A binder for this site on ribosomal protein uL11 from Nocardia farcinica faces a mixed surface. A proline-containing loop and a neighbouring helix expose greasy side chains, while amides, backbone groups and charges lie around them. The chemical problem is to cover the greasy part without leaving polar groups stripped of water and short of partners.

The target sequence is: MPPKKKKLAGIIKLQIQAGQANPAPPVGPALGQHGVNIMEFCKAYNAATESQRGNVIPVEISVYEDRTFDFKLKTPPAAKLLLKAAGVQKGSAEPHRNKVAKVTMDQVREIAKTKMEDLNANDIDQAAKIIAGTARSMGITVEA

The starting design is a helical minibinder of 63 residues: RFRSREEFLRYVRRLMRMLKRNGEDLREAAEFMVFMASRKYGLSEEERERARRLFFEVVEELE

Backbone model:
């Protein structure tokens, strides 16, 4: 293991569409405030996320005192994965009254597999229940 | 997204000034942004070259 010699100067949290990072706001100004090389980040993020185009990928950027950075990709929030699967832009303001879309249980399981590392769940069935609950809270019907 | 050439150039100038203050290579940044715009909007080769000329007009203005 490398020794932990670098001191953390800040953390930048962004949600960027995979493969589409560029110096425009909010990415450029956020990185520029910390003196981080904006172009280096955009190229690295886009390379790391190219296979996931079509998704919004949260990124946590650790900035160090020497103005170097590391970043860690996170899985998209379950709510965003569900909206994409259901083909809608946003959930319902009144989920119990106004169902806005539907997904299948197979789609729920695929999302659950993607989120397993981020969920505090012991198996796929438990993870799927969590994802299904999120869908219902958004006004998305889960079909068998 | 942009209604006019002047609105686009105003946006590009603002962005390039920020990049210059951050010590970025403006020519590299311009090429990158032209590439990204081409992918996002599906630009033809002619459209891409027009966009490139506008970005580099700003780069030369700031150098």
């Amino acid at each position: 293991m490398p020794p932990k010699k670098k001191k953390l100067a800040g953390i930048i949290k962004l949600q960027i569409q995979a493969g589409q990072a560029n110096p425009a706001p909010p990415v450029g100004p956020a990185l520029g405030q910390h003196g981080v090389n904006i172009m280096e980040f955009c190229k690295a993020y886009n390379a790391a996320t190219e296979s996931q185009r079509g998704n919004v990928i949260p990124v946590e950027i650790s900035v160090y005192e020497d103005r170097t950075f590391d970043f860690k990709l996170k899985t998209p929030p379950a709510a965003k994965l569900l909206l994409k699967a259901a083909g809608v832009q946003k959930g319902s303001a009144e989920p119990h009254r106004n169902k806005v879309a539907k997904v299948t249980m197979d789609q729920v399981r695929e999302i659950a597999k993607t989120k397993m590392e981020d969920l505090n769940a012991n198996d796929i069935d438990q993870a799927a229940k969590i994802i299904a609950g999120t869908a219902r809270s958004m006004g998305i019907t889960v079909e068998a | 997204r942009f209604r006019s050439r002047e609105e686009f150039l105003r946006y590009v100038r603002r962005l390039m000034r920020m990049l210059k203050r951050n010590g970025e290579d403006l020519r590299e940044a311009a090429e990158f942004m032209v590439f990204m715009a081409s992918r996002k909007y599906g630009l033809s080769e002619e459209e891409r070259e027009r966009a490139r000329r506008l970005f580099f007009e700003v780069v030369e203005e700031l150098e």

All structures and binding changes here are computed, not measured in the lab. Each mutant is made from the incumbent, the best design so far, and substitutions always refer to the binder.

At the start, the binder's first helix lays Leu15, Met18 and Leu19 against a patch around target Pro23 and Ile38. Binder Asn22 and Glu24 hydrogen-bond to the target's backbone. The second helix sets Phe32 between the target's loop and helix, with Glu28 and Arg39 forming salt bridges to target Lys43 and Glu50.

In our computational screen, the first mutant, L19I with M36Q and L43Y, is predicted to leave binding about unchanged. Ile19 keeps leucine's contacts with target Pro23 and Ile38 and adds Met39, but Gln36 only grazes target Gln20, where methionine rested. Binder position 43, in a loop, has no lasting contact. Small gains and losses may cancel, and the starting design stays.

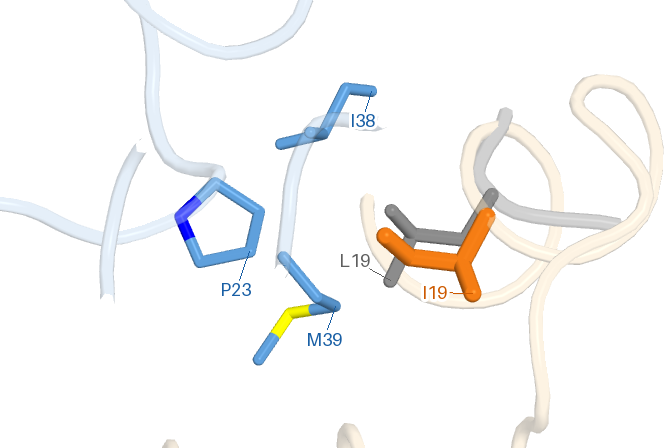
L19I beside target Pro23, Ile38 and Met39, with the old side chain in gray, the new one in orange and target residues in blue. The close-ups each come from a single predicted structure, whose polar contacts are dashed; the description keeps to bonds found in a majority of the models.

For V12A with L15I, the predicted change in binding is an increase, and this mutant becomes the incumbent. Both sit on the first helix. Position 12 stays off the target, while Ile15 covers target Ala24 as well as the Pro23 that leucine reached. Branching nearer the backbone may suit these small nonpolar residues, though V12A could contribute indirectly.

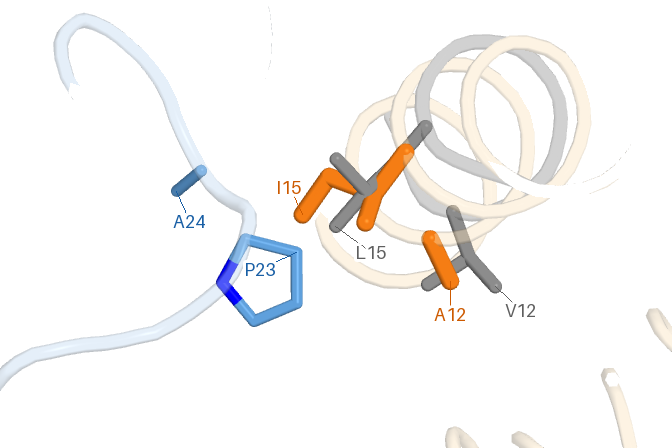
L15I and V12A with target Pro23 and Ala24.

When F32I and K40L are introduced into the incumbent, modelled binding declines sharply. Phe32 had lain against target Asn22, Pro23, Met39, Cys42 and Lys43, whereas Lys40 only brushed target Gln20. The mutant has no reliable placement. A smaller isoleucine probably cannot fill the ring's space, but the two substitutions are not tested separately.

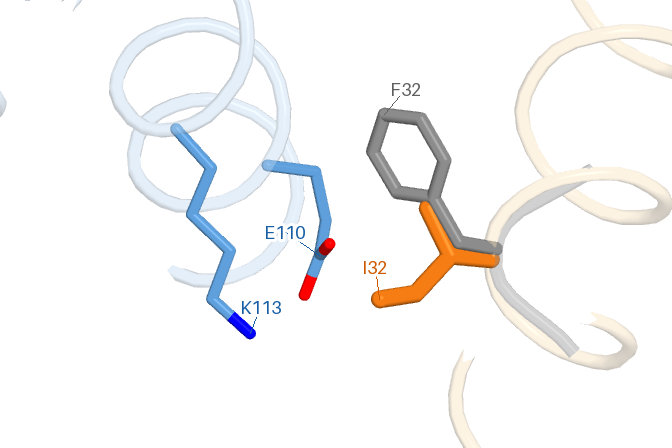
F32I with target Glu110 and Lys113, the old binder laid onto the new pose.

The variant with R3K, E7A and M36Q is expected to bind about as well as the incumbent, and is not kept. Positions 3 and 7, near the binder's N-terminus, make no steady contact. Gln36 again trades methionine's packing against target Gln20 for glancing contacts, suggesting that this polar edge does not require a greasy partner.

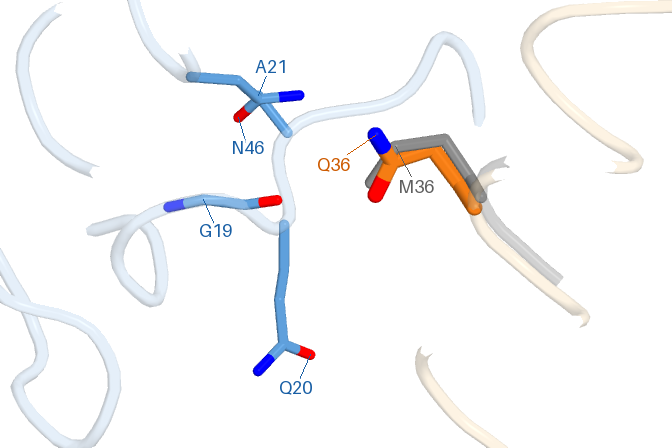
M36Q with target Gly19, Gln20, Ala21 and Asn46.

Under L19I and K40E, predicted binding is essentially unaffected, so the incumbent stays. Isoleucine covers target Pro23 and Ile38 just as leucine does. Position 40 on the second helix only skims target Gln20 with either charge, which may be why the reversal is tolerated.

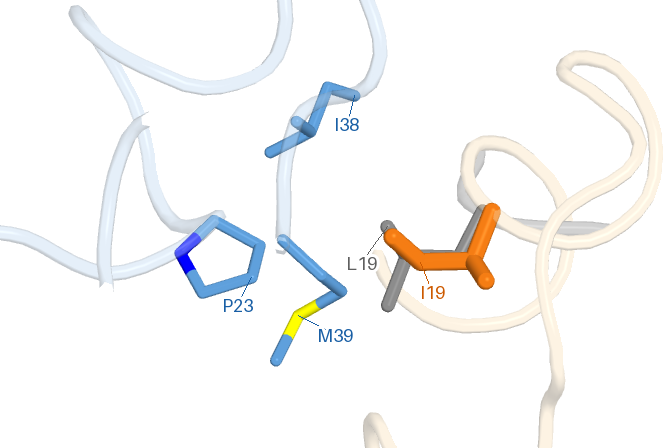
L19I with target Pro23, Ile38 and Met39.

The screen predicts that L19V with E28W weakens binding greatly. Valine, a carbon shorter than leucine, loses target Ile38 and scarcely reaches Pro23. Trp28 lies against target Met39 and Lys43 but cannot make glutamate's salt bridge to that lysine. Either loss could explain the drop, and the added bulk does not make up for it.

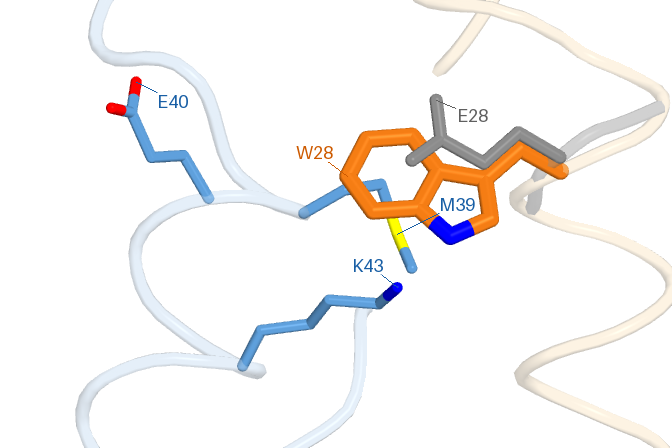
E28W with target Met39, Glu40 and Lys43.

For I15L with M18T, the computed change in binding is a decrease. Leu15 still meets target Pro23 and Ala24. Met18, however, had stretched across target Pro23, Gly28, Pro29 and Ile38, a surface that short, polar threonine hardly reaches. The contacts point to position 18, although the return to leucine may also cost something.

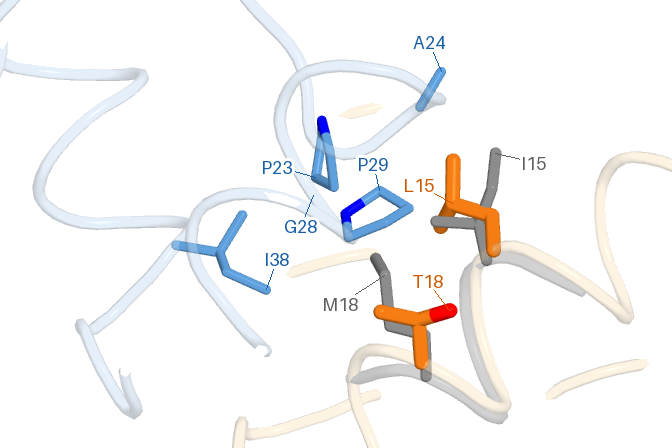
M18T and I15L with target Pro23, Ala24, Gly28, Pro29 and Ile38.

When E24L, E28Q and M36H enter the incumbent together, predicted binding falls steeply, and no trustworthy complex emerges. Glu24, in the loop after the first helix, had hydrogen-bonded to the backbone of target Ile38 and Met39. These begin a helix, where exposed NH groups typically welcome a carboxylate. Leucine's side chain cannot accept such bonds, and Gln28 lacks the charge for a salt bridge. Both are plausible causes, and the part played by His36 cannot be separated here.

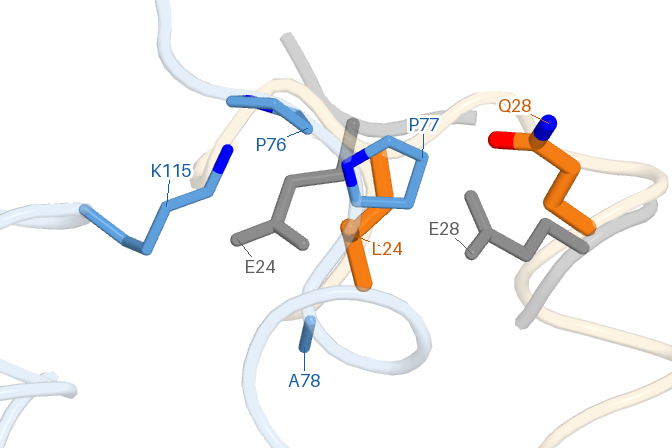
E24L and E28Q with target Pro76, Pro77, Ala78 and Lys115, the old binder laid onto the new pose.

The M18L, L19Y and K40N variant is expected to bind far worse. Its placement is uncertain, so only the old contacts offer guidance. Binder Met18 and Leu19 share target Pro23 and Ile38, and a branched leucine beside a bulky tyrosine may not fit there. Lys40 had little contact to lose.

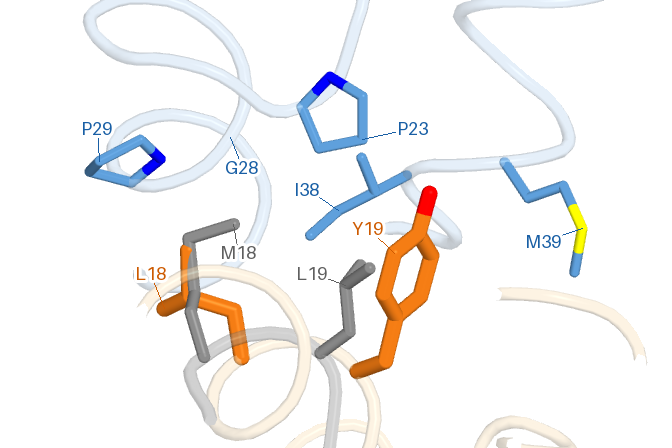
M18L and L19Y with target Pro23, Gly28, Pro29, Ile38 and Met39.

Under L19I, E31D and M36F, modelled binding is worse. Ile19 retains leucine's partners, and position 31 stays off the target. Phe36 adds target Asn22 to the Gln20 contact, but binder Arg39 loses its salt bridge to target Glu50, and binder Ala29 slips off target Met39. A rigid ring at this polar edge may shift the second helix, though aspartate, a poor helix former, could also disturb it.

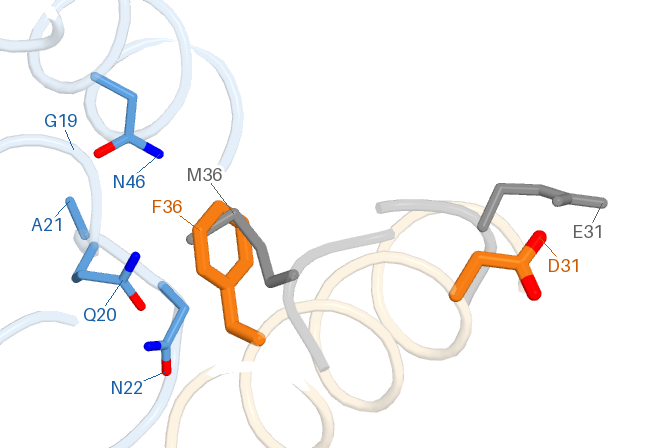
M36F and E31D with target Gly19, Gln20, Ala21, Asn22 and Asn46.

In the screen, R14F with M18D and F32W is predicted to weaken binding severely, leaving no dependable bound structure. Arg14 had only grazed target Pro25. The likelier causes are Asp18, which brings a charge to methionine's nonpolar patch, and Trp32, which may be too large for phenylalanine's niche.

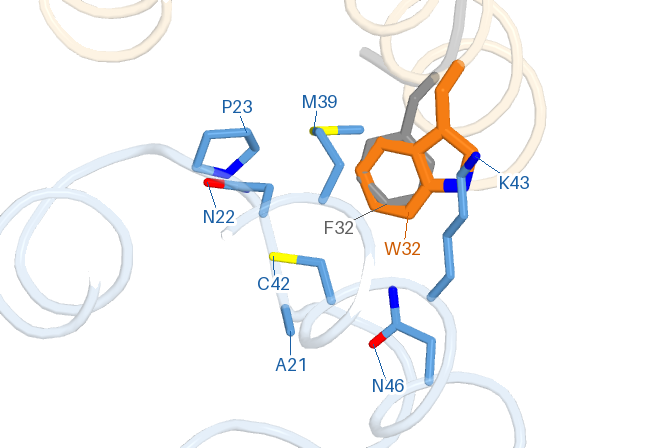
F32W with target residues including Asn22, Pro23, Met39, Cys42 and Lys43.

For M36H, E45R and F55W, the predicted change in binding is a slight increase, enough to carry all three forward. His36 gives up packing against target Gln20 for light contact with Gly19 and Asn46, while binder Met33 picks up target Asn22. Positions 45 and 55, on the third helix, have no steady target partner. The contacts do not clearly explain this small gain.

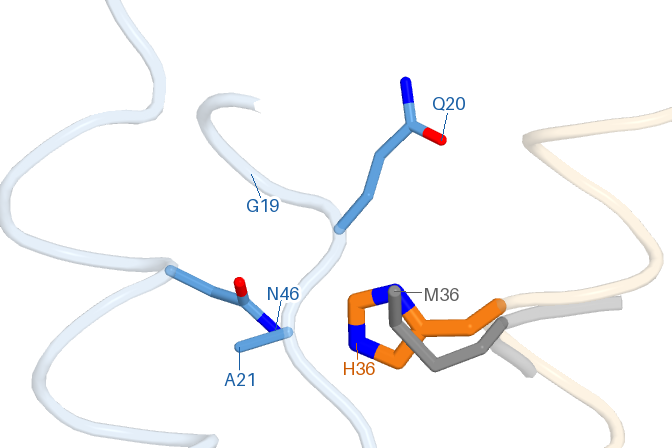
M36H with target Gly19, Gln20, Ala21 and Asn46.

When E24W and E28W are introduced into the new incumbent, computed binding declines drastically. The binder can no longer be placed with confidence. Tryptophans cannot reproduce the carboxylates' bonds to the target backbone and to target Lys43. As with leucine and glutamine earlier, removing both acids seems to cost the binder interactions that orient it.

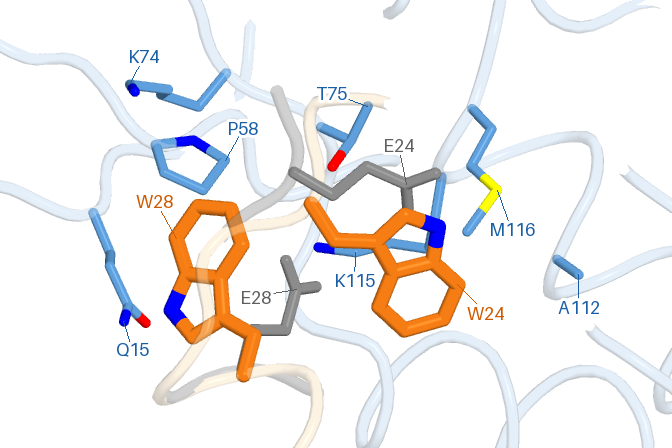
E24W and E28W with target residues including Lys74, Thr75, Lys115 and Met116, the old binder laid onto the new pose.

The L19A and F32W variant is predicted to bind much worse, and it too finds no convincing position. Alanine removes most of the side chain that covered target Pro23 and Ile38, while tryptophan enlarges a ring already closely surrounded. A gap, crowding or both could be responsible.

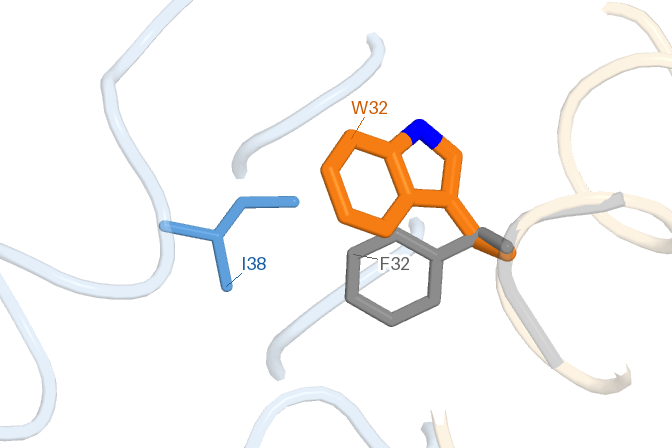
F32W with target Ile38, the old binder laid onto the new pose.

Under S4T, A37M and F56M, predicted binding is better, and this mutant takes over. The positions lie in the N-terminal loop, second helix and third helix, and none holds a steady target contact before or after. Interface contacts therefore do not explain the gain. A change in the binder's internal packing is one possibility.

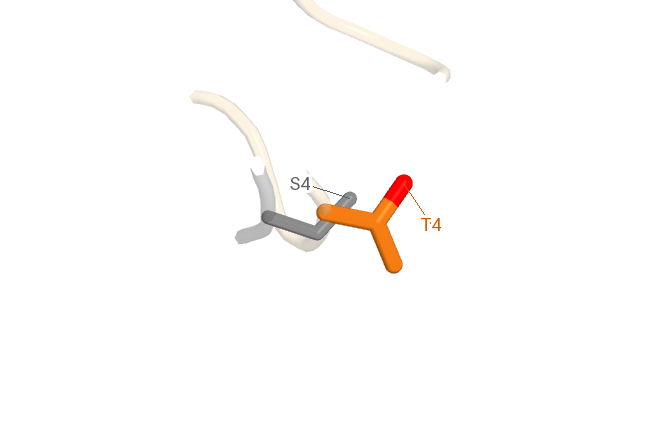
S4T, with no target residue close enough to be drawn.

The screen predicts that L19I with H36Q strengthens binding, and both are kept. Ile19 preserves the contacts with target Pro23 and Ile38. Gln36 now settles against target Asn22, where histidine only skimmed nearby residues, and a flexible amide may suit that polar loop. Yet Ile19 and Gln36 brought no gain in earlier mutants, so their value seems to depend on the rest of the binder.

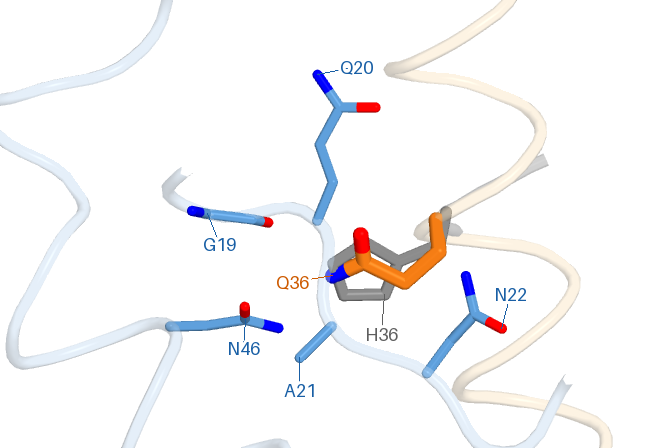
H36Q with target Gly19, Gln20, Ala21, Asn22 and Asn46.

For I15L with Q36M, which restores two starting residues, the computed change in binding is a decrease. Met36 returns to target Gln20 and gives up Asn22. Leu15 keeps isoleucine's partners, but binder Tyr11 loses target Ala24 and binder Ile19 loses target Ile38. The pair may subtly reseat the first helix, and the incumbent stays.

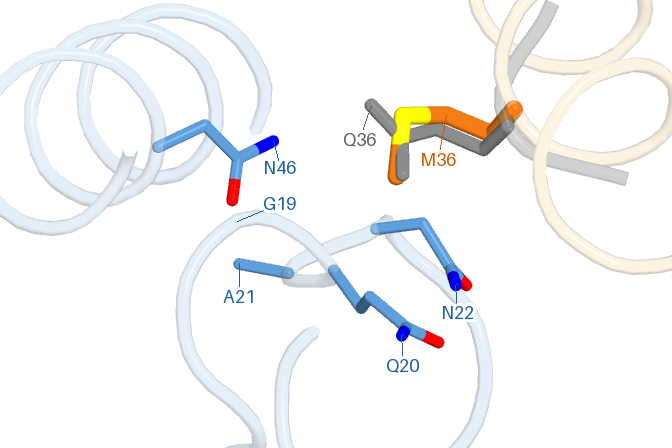
Q36M with target Gly19, Gln20, Ala21, Asn22 and Asn46.

The best design overall carries S4T, V12A, L15I, L19I, M36Q, A37M, E45R, F55W and F56M. Its interface is modelled with confidence, and it is predicted to bind far better than the start.

Its sequence is: RFRTREEFLRYARRIMRMIKRNGEDLREAAEFMVFQMSRKYGLSREERERARRLWMEVVEELE

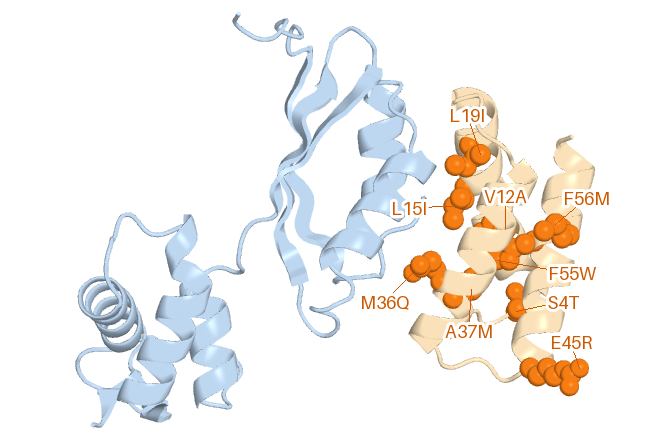
The final complex, with the target in pale blue, the binder in pale orange and side chains that differ from the start as orange spheres.

The predictions favor a closely fitted nonpolar centre. On the binder, that means isoleucine at 15 over target Pro23 and Ala24, a long, flexible methionine at 18, and isoleucine or leucine at 19 against target Pro23 and Ile38. Phenylalanine at 32 spans the target's loop and helix, supported by binder Ala29 and Met33.

Around that centre, they favor polar partners: binder Asn22 and Glu24 for the target's backbone, Glu28 for target Lys43, Arg39 for target Glu50 and, in the final setting, Gln36 for target Asn22. Because substitutions came in groups, the warnings are inferences. They argue against short polar or charged side chains at 18, shrinking or greatly enlarging 19, resizing 32, placing phenylalanine at 36, and trading the acids at 24 and 28 for uncharged side chains.